A phenylalanine in a surface loop stands out at this site on the target, a Mut7-C RNAse domain-containing protein from Bdellovibrio. Around it lie helices bearing charged and hydrophobic side chains, and a cysteine-containing loop. The binder is a 63-residue minibinder.

Target sequence: MNEKHTFLVDENLLGLVRWLRMMGFDAASFKALSDDELLKIAYHQKRILLTKDRLFFARMPENLGYLVQSEEPEDQLVEVLKHYRIMPDENALSRCFKCNTPIEEIDRDKVKDKVDAKTFSIYQSFFWCPHCQKVYWEGSHFSKMQNKVEEVRKACKFDE

Starting binder sequence: QGPIAEFKFEYKNYDITIKIYEMADNPDMVLVLIEFKNKETGEIELAVFIMTKEEAKKFLEAL

Predicted structure:
Amino acid sequence: MNEKHTFLVDENLLGLVRWLRMMGFDAASFKALSDDELLKIAYHQKRILLTKDRLFFARMPENLGYLVQSEEPEDQLVEVLKHYRIMPDENALSRCFKCNTPIEEIDRDKVKDKVDAKTFSIYQSFFWCPHCQKVYWEGSHFSKMQNKVEEVRKACKFDE
Amino acid sequence: QGPIAEFKFEYKNYDITIKIYEMADNPDMVLVLIEFKNKETGEIELAVFIMTKEEAKKFLEAL
Repeated sequence: MNEKHTFLVDENLLGLVRWLRMMGFDAASFKALSDDELLKIAYHQKRILLTKDRLFFARMPENLGYLVQSEEPEDQLVEVLKHYRIMPDENALSRCFKCNTPIEEIDRDKVKDKVDAKTFSIYQSFFWCPHCQKVYWEGSHFSKMQNKVEEVRKACKFDE
Repeated sequence: QGPIAEFKFEYKNYDITIKIYEMADNPDMVLVLIEFKNKETGEIELAVFIMTKEEAKKFLEAL
């Protein structure tokens, strides 16, 4: 297995893409790539190719990708992680769900005009996606997302 | 249906194709795929870049 796990995901699996990003993984998906282009990109970038297309999967080189069986994105996530024996990254929630960009810490004084005054007064550390320019902080929404990451970790255990 | 832009040209012993695709869930991001095909050997090399549409437009317009 590669030391880094990166994915190239068929465009009809966008729910799975967002779950993979939430778990900390680099997951890319693009409109209108041909099957041949998907294969070339996945091979040269060493990305795991994820698809639901049985005919496309049948022509893939061995070990290049995986045929997703589940219908619900959350189930698809657990299925993929179990198959490759990988856990949500320790840096879960450190990647933008929308655009795949790593989230960066932002100076507090640059955030004052971007969040309400109560949030600014309560929290000392702020983060943002430099492409989306969306600001994040470690509030109750963040805690709910961390609980979801832990639920996925428990679901992916294979011991016993 | 396909790439949002496509360019083909020849340079020395290479056929070069540049294709640009939109990210599926972020219209501000694109994939720039460059294929270098060696006409003598048939070997293919790829360069793959992910950037904003604005970045891609700036480089193309500067040329």

Every structure and every effect on binding described here is computed, not measured.

## Mutant 1

Q: Is Asn26Phe with Val30Tyr likely to strengthen binding?

A: No, it is predicted to weaken it. In the starting binder, loop residue Asn26 grazes the target's Lys98 and Cys99, and Val30 in strand 3 grazes the target's Phe30. The mutant has no reliable docked structure. Two new rings may be too bulky here, but their effects cannot be separated.

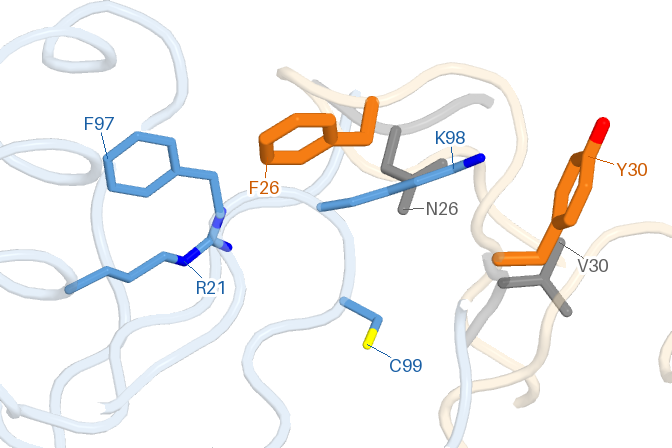
Asn26Phe and Val30Tyr near the target's Arg21, Phe97, Lys98 and Cys99, with old side chains gray, new ones orange and target residues blue. Here and below, any dashes link polar atoms that lie close in one sampled model; the text counts only contacts that most of the models share.

## Mutant 2

Q: Is Val32Leu worth synthesizing if my goal is tighter binding?

A: Probably not; predicted binding looks unchanged. Neither side chain at this strand 3 position keeps contact with the target, so the extra carbon seems to have nothing to offer the interface.

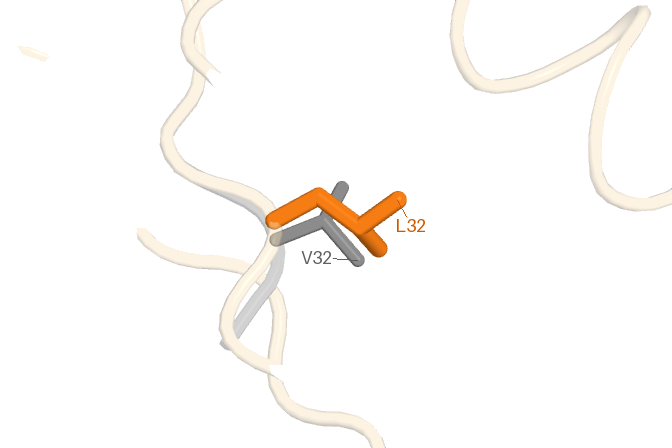
Val32Leu, with no target residue close enough to draw.

## Mutant 3

Q: Is complex formation favoured or disfavoured by Ala24Asp?

A: Disfavoured, by prediction. The binder's loop residue Ala24 nestles against the target's Glu11, Leu14, Ser29 and Phe30, with a backbone hydrogen bond to Ser29. Aspartate keeps all this, reaches Lys31 and adds another hydrogen bond to Ser29. It also brings a negative charge close to Glu11, and that repulsion probably outweighs the gains.

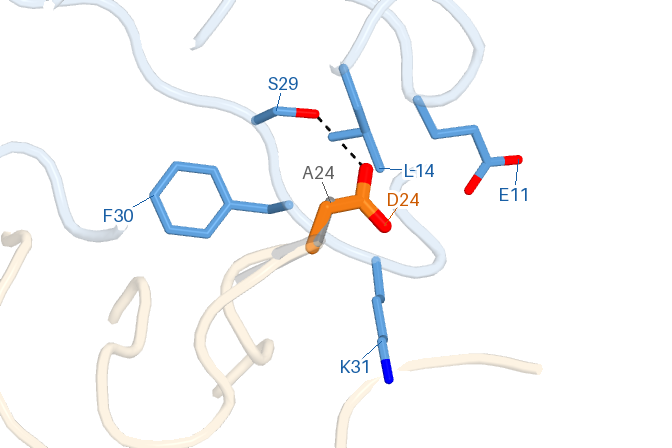
Ala24Asp among the target's Glu11, Leu14, Ser29, Phe30 and Lys31.

## Mutant 4

Q: How would binding shift if the binder took on Tyr21Phe?

A: It is predicted to strengthen. Tyr21, in strand 2, lies against the target's Ala32, Leu33 and Glu37 and hydrogen-bonds to Glu37. Phenylalanine gives up the bond but keeps the packing, while the binder's Val48 gains contact with the target's His44. The hydroxyl may not repay the cost of shedding water beside this partly hydrophobic patch. Phe21 is carried forward.

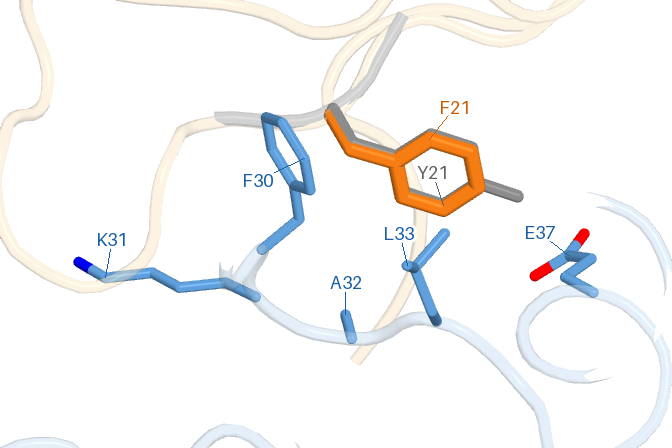
Tyr21Phe beside the target's Ala32, Leu33 and Glu37.

## Mutant 5

Q: Is Ile50Val likely to strengthen binding?

A: No, it is predicted to be neutral against the best design so far. Both side chains reach the target's Phe30 from strand 4, so the shorter one apparently suffices. The binder's Val48 loses contact with the target's His44 at no evident cost. Ile50 stays.

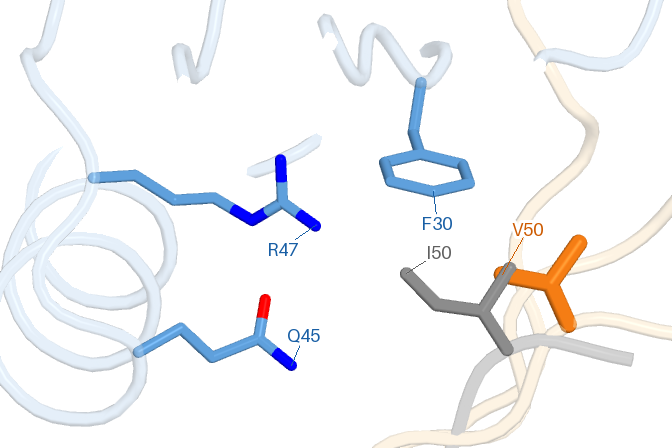
Ile50Val near the target's Phe30, Gln45 and Arg47.

## Mutant 6

Q: Is Lys37Val worth making for tighter binding?

A: Probably not; computed binding is about the same. This strand 3 position has no lasting target contact with either residue, so removing its charge breaks no pairing across the interface.

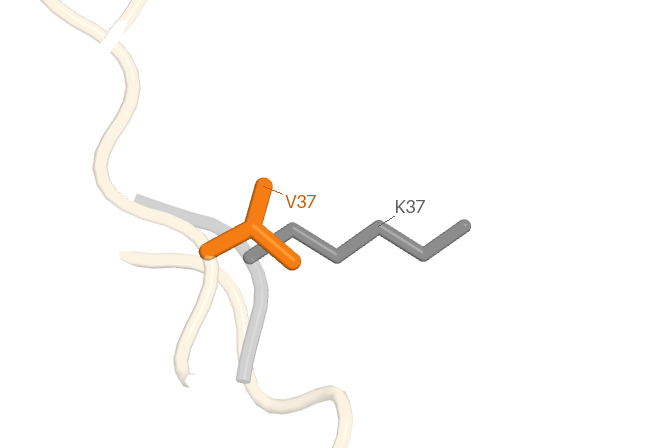
Lys37Val, with no target residue near enough to show.

## Mutant 7

Q: Is complex formation favoured or disfavoured by Phe21Leu?

A: Strongly disfavoured in the model. Leucine still meets the target's Ala32 and Leu33 but no longer reaches Glu37. The binder's Asp25 also loses its packing against the target's Arg18, as does Val48 against His44. Hydrophobicity alone seems insufficient: a broad, flat ring probably seats the binder better.

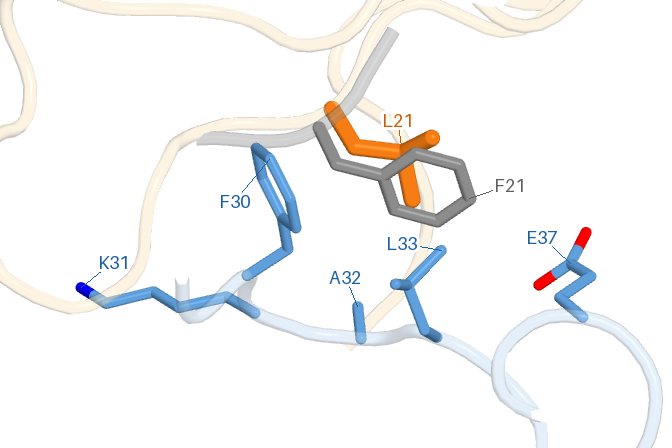
Phe21Leu beside the target's Ala32, Leu33 and Glu37.

## Mutant 8

Q: How would binding shift with Asp28Asn?

A: It is not expected to shift. The binder's loop residue Asp28 has no persistent target contact, and asparagine only brushes the target's His131, apparently too lightly to matter. The edit is not kept.

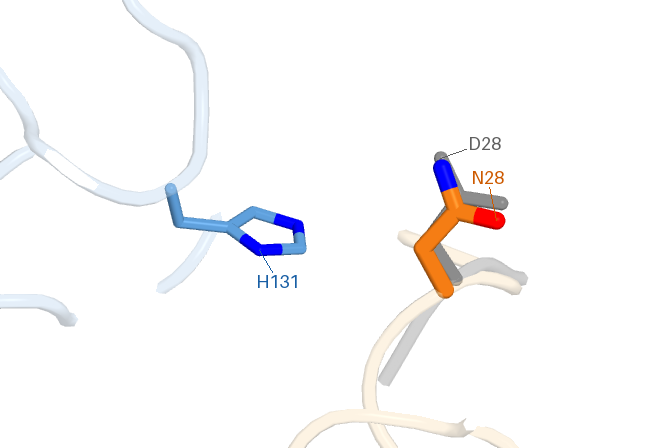
Asp28Asn near the target's His131.

## Mutant 9

Q: Is Lys19His with Leu31Ala likely to strengthen binding?

A: No, it is predicted to weaken it greatly. In the best design so far, Lys19 in strand 2 forms a salt bridge with the target's Glu37, and Leu31 in strand 3 rests on the target's Phe30, Leu33 and Ile41. The mutant cannot be placed with confidence. Histidine is shorter and mostly uncharged, and alanine would leave a hydrophobic gap; either or both could be responsible.

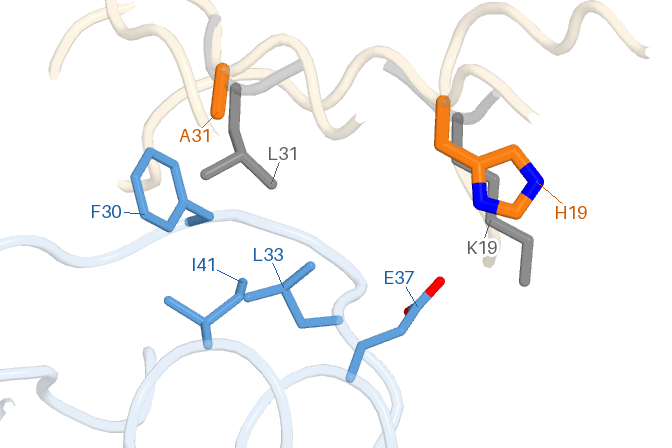
Leu31Ala and Lys19His facing the target's Phe30, Leu33, Glu37 and Ile41.

## Mutant 10

Q: Is Phe21Leu with Leu31Met worth synthesizing for tighter binding?

A: No, it is predicted to bind worse. Leu21 again misses the target's Glu37, with the same losses at binder residues Asp25 and Val48. Met31 keeps the target's Phe30 and Ile41 but loses Leu33. The binder's Asp25 gains a backbone hydrogen bond to the target's Arg18, and Leu46 gains contact with Ile41. The drop is smaller than with Phe21Leu alone, so flexible methionine may allow partial compensation.

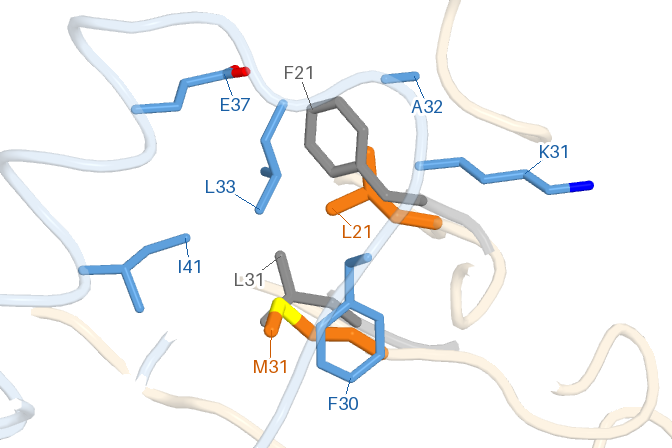
Phe21Leu and Leu31Met against the target's Phe30, Ala32, Leu33, Glu37 and Ile41.

## Mutant 11

Q: Is complex formation favoured or disfavoured by Ala24Pro, Asn26Gln, Leu33Ile and Val48Met together?

A: Heavily disfavoured, by prediction. Beforehand, the binder's Ala24 shares a backbone hydrogen bond with the target's Ser29, and Asn26 touches Lys98. On the binder's strands, Leu33 meets the target's Ile41, and Val48 meets His44 and Gln45. No dependable complex emerges afterwards. Proline lacks a backbone NH and could disturb the Ser29 pairing, but no edit is isolated.

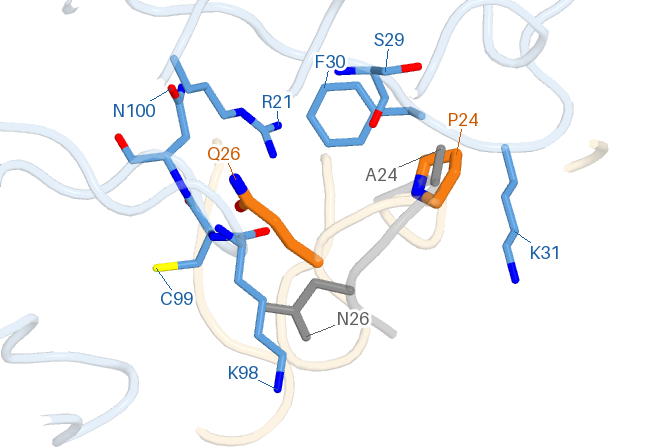
Ala24Pro and Asn26Gln, laid onto the earlier design's pose, near the target's Ser29, Phe30, Lys98 and Cys99.

## Mutant 12

Q: How would binding shift with Glu22Trp, Asp25Gln, Leu31Val and Glu35Asp?

A: It is expected to weaken sharply. The binder's three original acids all form salt bridges with the target: Glu22 with Lys31, Asp25 with Arg18 and Arg21, and Glu35 with Lys40. The edits remove two of these charges, shorten the third acid and trim the hydrophobic side chain at binder position 31. The mutant's placement is uncertain, and the blame cannot be divided.

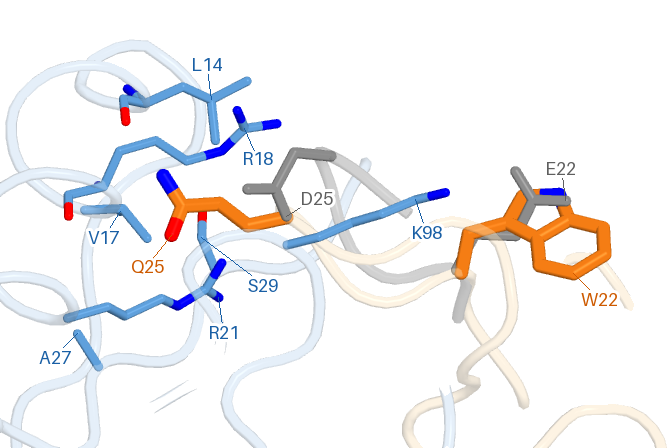
Asp25Gln and Glu22Trp, overlaid on the earlier design's pose, near the target's Leu14, Arg18, Arg21 and Ser29.

## Mutant 13

Q: Are Glu6Leu, Asp15Asn, Met23Gln and Asp28Asn together likely to strengthen binding?

A: Yes, the prediction improves. Binder positions 6, 15 and 28 make no regular target contact before or after. In the loop, Gln23 keeps methionine's contact with the target's Phe30, and its amide adds a hydrogen bond to the backbone of Lys98. The binder's Ala24 loses packing against the target's Leu14, and Asp25 against Arg18. The new bond is a plausible cause, though three negative charges vanish too and Gln23 is not tested alone. All four edits are carried forward.

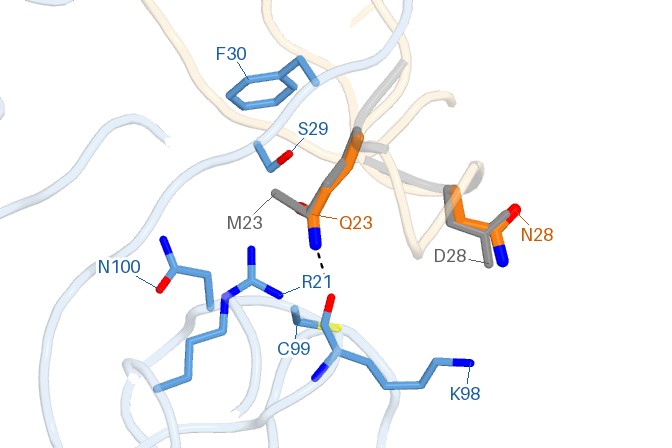
Met23Gln and Asp28Asn near the target's Phe30, Lys98, Cys99 and Asn100.

## Mutant 14

Q: Is Leu46Tyr worth making if I want tighter binding?

A: No, its computed binding is worse. Leu46, in strand 4, leans on the target's Lys40 and His44. Tyrosine still touches Lys40 and hydrogen-bonds to it, but trades the His44 packing for a hydrogen bond involving the backbone. Exposed polar bonds compete with water and may be worth less than leucine's fit.

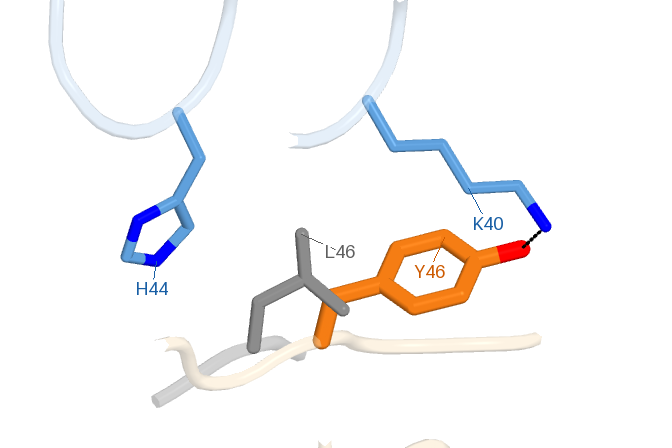
Leu46Tyr beside the target's Lys40 and His44.

## Mutant 15

Q: Is complex formation favoured or disfavoured by Gln23Glu with Ile50Trp?

A: Strongly disfavoured in the calculation. Glu23 still touches the target's Phe30 but loses the bond to the Lys98 backbone. It pairs with the target's Arg21 while the binder's Asp25 loses that partner, so one salt bridge merely replaces another. Trp50 spreads beyond Phe30 to the target's Ala28 and Asn100, possibly crowding the interface. Either edit could account for the drop.

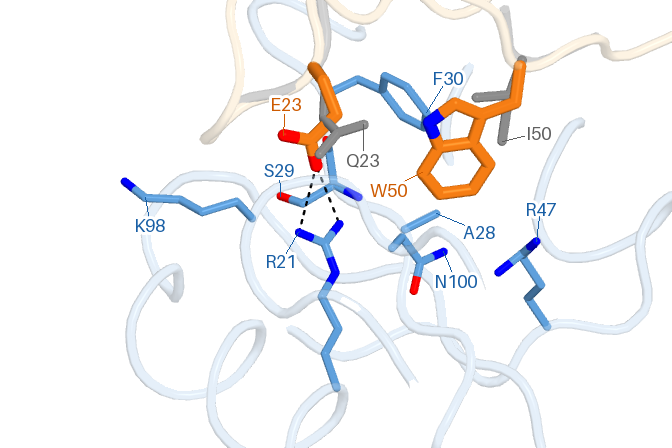
Gln23Glu and Ile50Trp near the target's Arg21, Ala28, Phe30, Lys98 and Asn100.

## Mutant 16

Q: How would binding shift with Ile44Glu and Ile50Val?

A: It is predicted to strengthen. In strand 4, Ile44 has no stable target contact, whereas glutamate forms a salt bridge with the target's Lys40. Val50 keeps the contact with the target's Phe30. The binder's Glu35 now sits near the target's like-charged Glu37, which is evidently tolerated. Ile50Val alone was neutral in an earlier design, so the salt bridge is the likelier source of the gain. Both edits are carried forward.

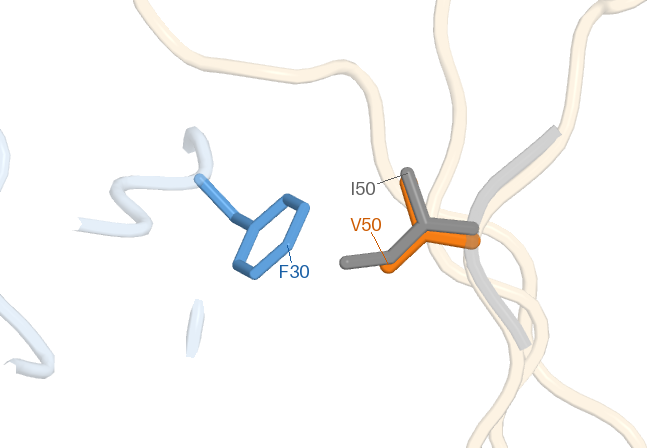
Ile50Val against the target's Phe30.

## Mutant 17

Q: Is the combination of Phe21Leu, Glu22Met, Leu46Val and Val48Ala likely to strengthen binding?

A: No, predicted binding falls steeply, with no trustworthy docked arrangement. The binder gives up the ring at position 21 and the charge pairing Glu22 with the target's Lys31. It also shortens two strand 4 side chains that rest on the target's Lys40, His44 and Gln45. Phe21Leu was very costly alone, leaving the other edits' share unknown.

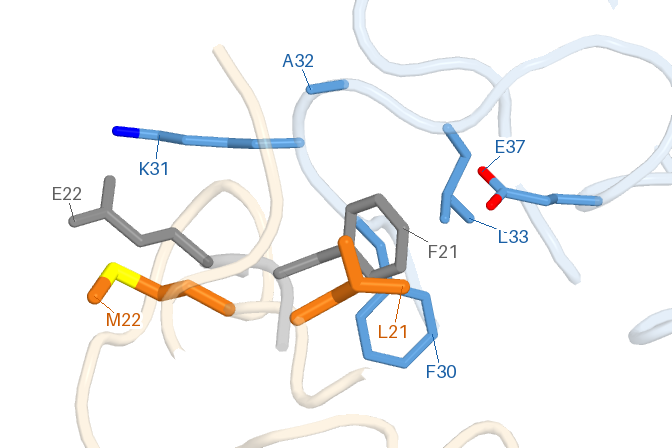
Phe21Leu and Glu22Met near the target's Lys31, Ala32, Leu33 and Glu37.

## Mutant 18

Q: Is Phe49Pro with Glu55Ala worth synthesizing for tighter binding?

A: Probably not; modelled binding looks unchanged. Neither position 49 in strand 4 nor position 55 in the helix engages the target, before or after, though the binder's Leu31 loses contact with the target's Leu33. Proline often disrupts strands, so this result is no assurance about folding. Neither edit is kept.

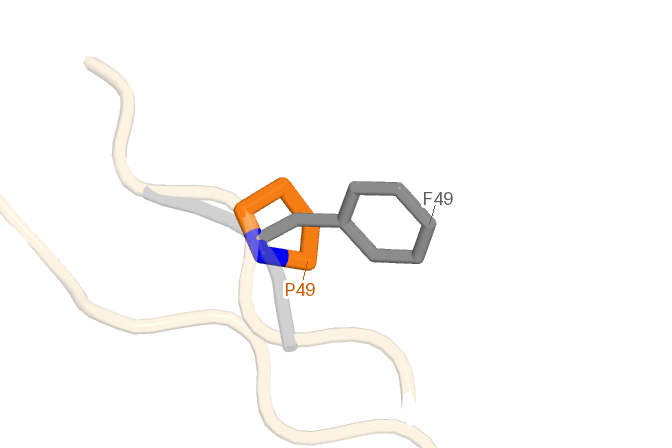
Phe49Pro, with no target residue within drawing range.

## Mutant 19

Q: Is complex formation favoured or disfavoured by Val50Ala?

A: Disfavoured, according to the model. Valine reaches the target's Phe30, while alanine makes no sustained target contact. The binder's Glu35 is no longer close to the target's Glu37, but any relief seems too small to offset the lost packing. Val50 stays.

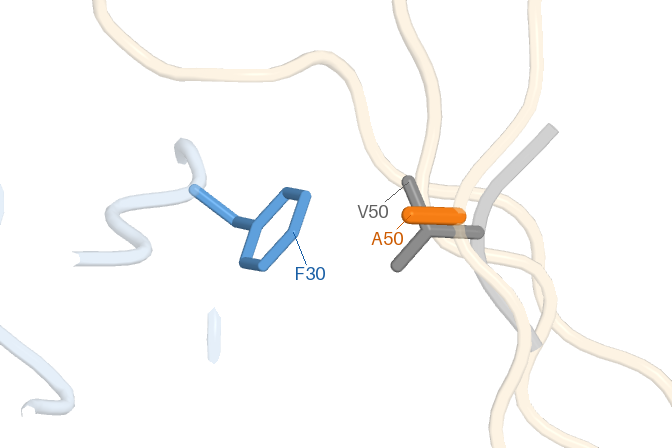
Val50Ala beside the target's Phe30.

## What the target wants

The best design overall is mutant 16, which has a confidently modelled interface and is predicted to bind far better than the start. It carries Glu6Leu, Asp15Asn, Tyr21Phe, Met23Gln, Asp28Asn, Ile44Glu and Ile50Val.

Final binder sequence: QGPIALFKFEYKNYNITIKIFEQADNPNMVLVLIEFKNKETGEEELAVFVMTKEEAKKFLEAL

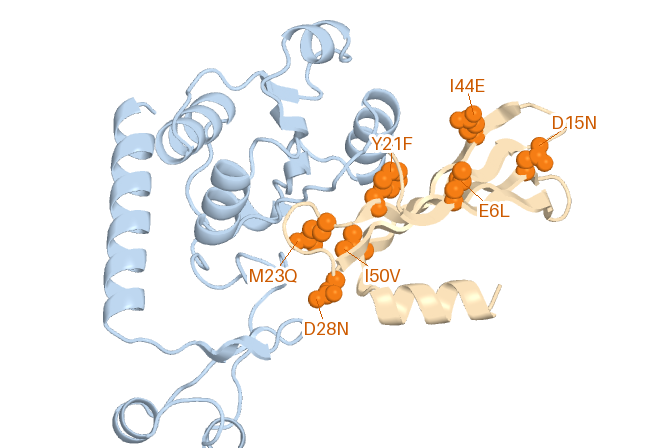
The whole final complex, with the target pale blue, the binder pale orange and side chains that differ from the start as orange spheres.

The predictions favour surrounding the target's Phe30 with binder residues Gln23, Ala24, Leu31 and Val50. Position 50 suits valine or isoleucine, while alanine falls short. At binder position 21, phenylalanine covers the target's Ala32, Leu33 and Glu37 with better results than tyrosine and far better than leucine. The binder's Leu33, Leu46 and Val48 extend the packing along the target helix from Lys40 to Gln45.

Around this core, the favoured design matches charges, binder to target: Lys19 to Glu37, Glu22 to Lys31, Asp25 to Arg18 and Arg21, and Glu35 and Glu44 to Lys40. Binder residues 22 and 24 pair their backbones with the target's Lys31 and Ser29, and Gln23 bonds to the backbone of Lys98. Many of these contacts are changed only in groups, so their individual worth is uncertain.

The predictions argue against an acid at binder position 24 beside the target's Glu11, tyrosine at position 46, and shrinking several contacting side chains at once. They offer little from single edits away from the interface, and extra hydrogen bonds do not reliably help when they come with poorer packing or a charge clash.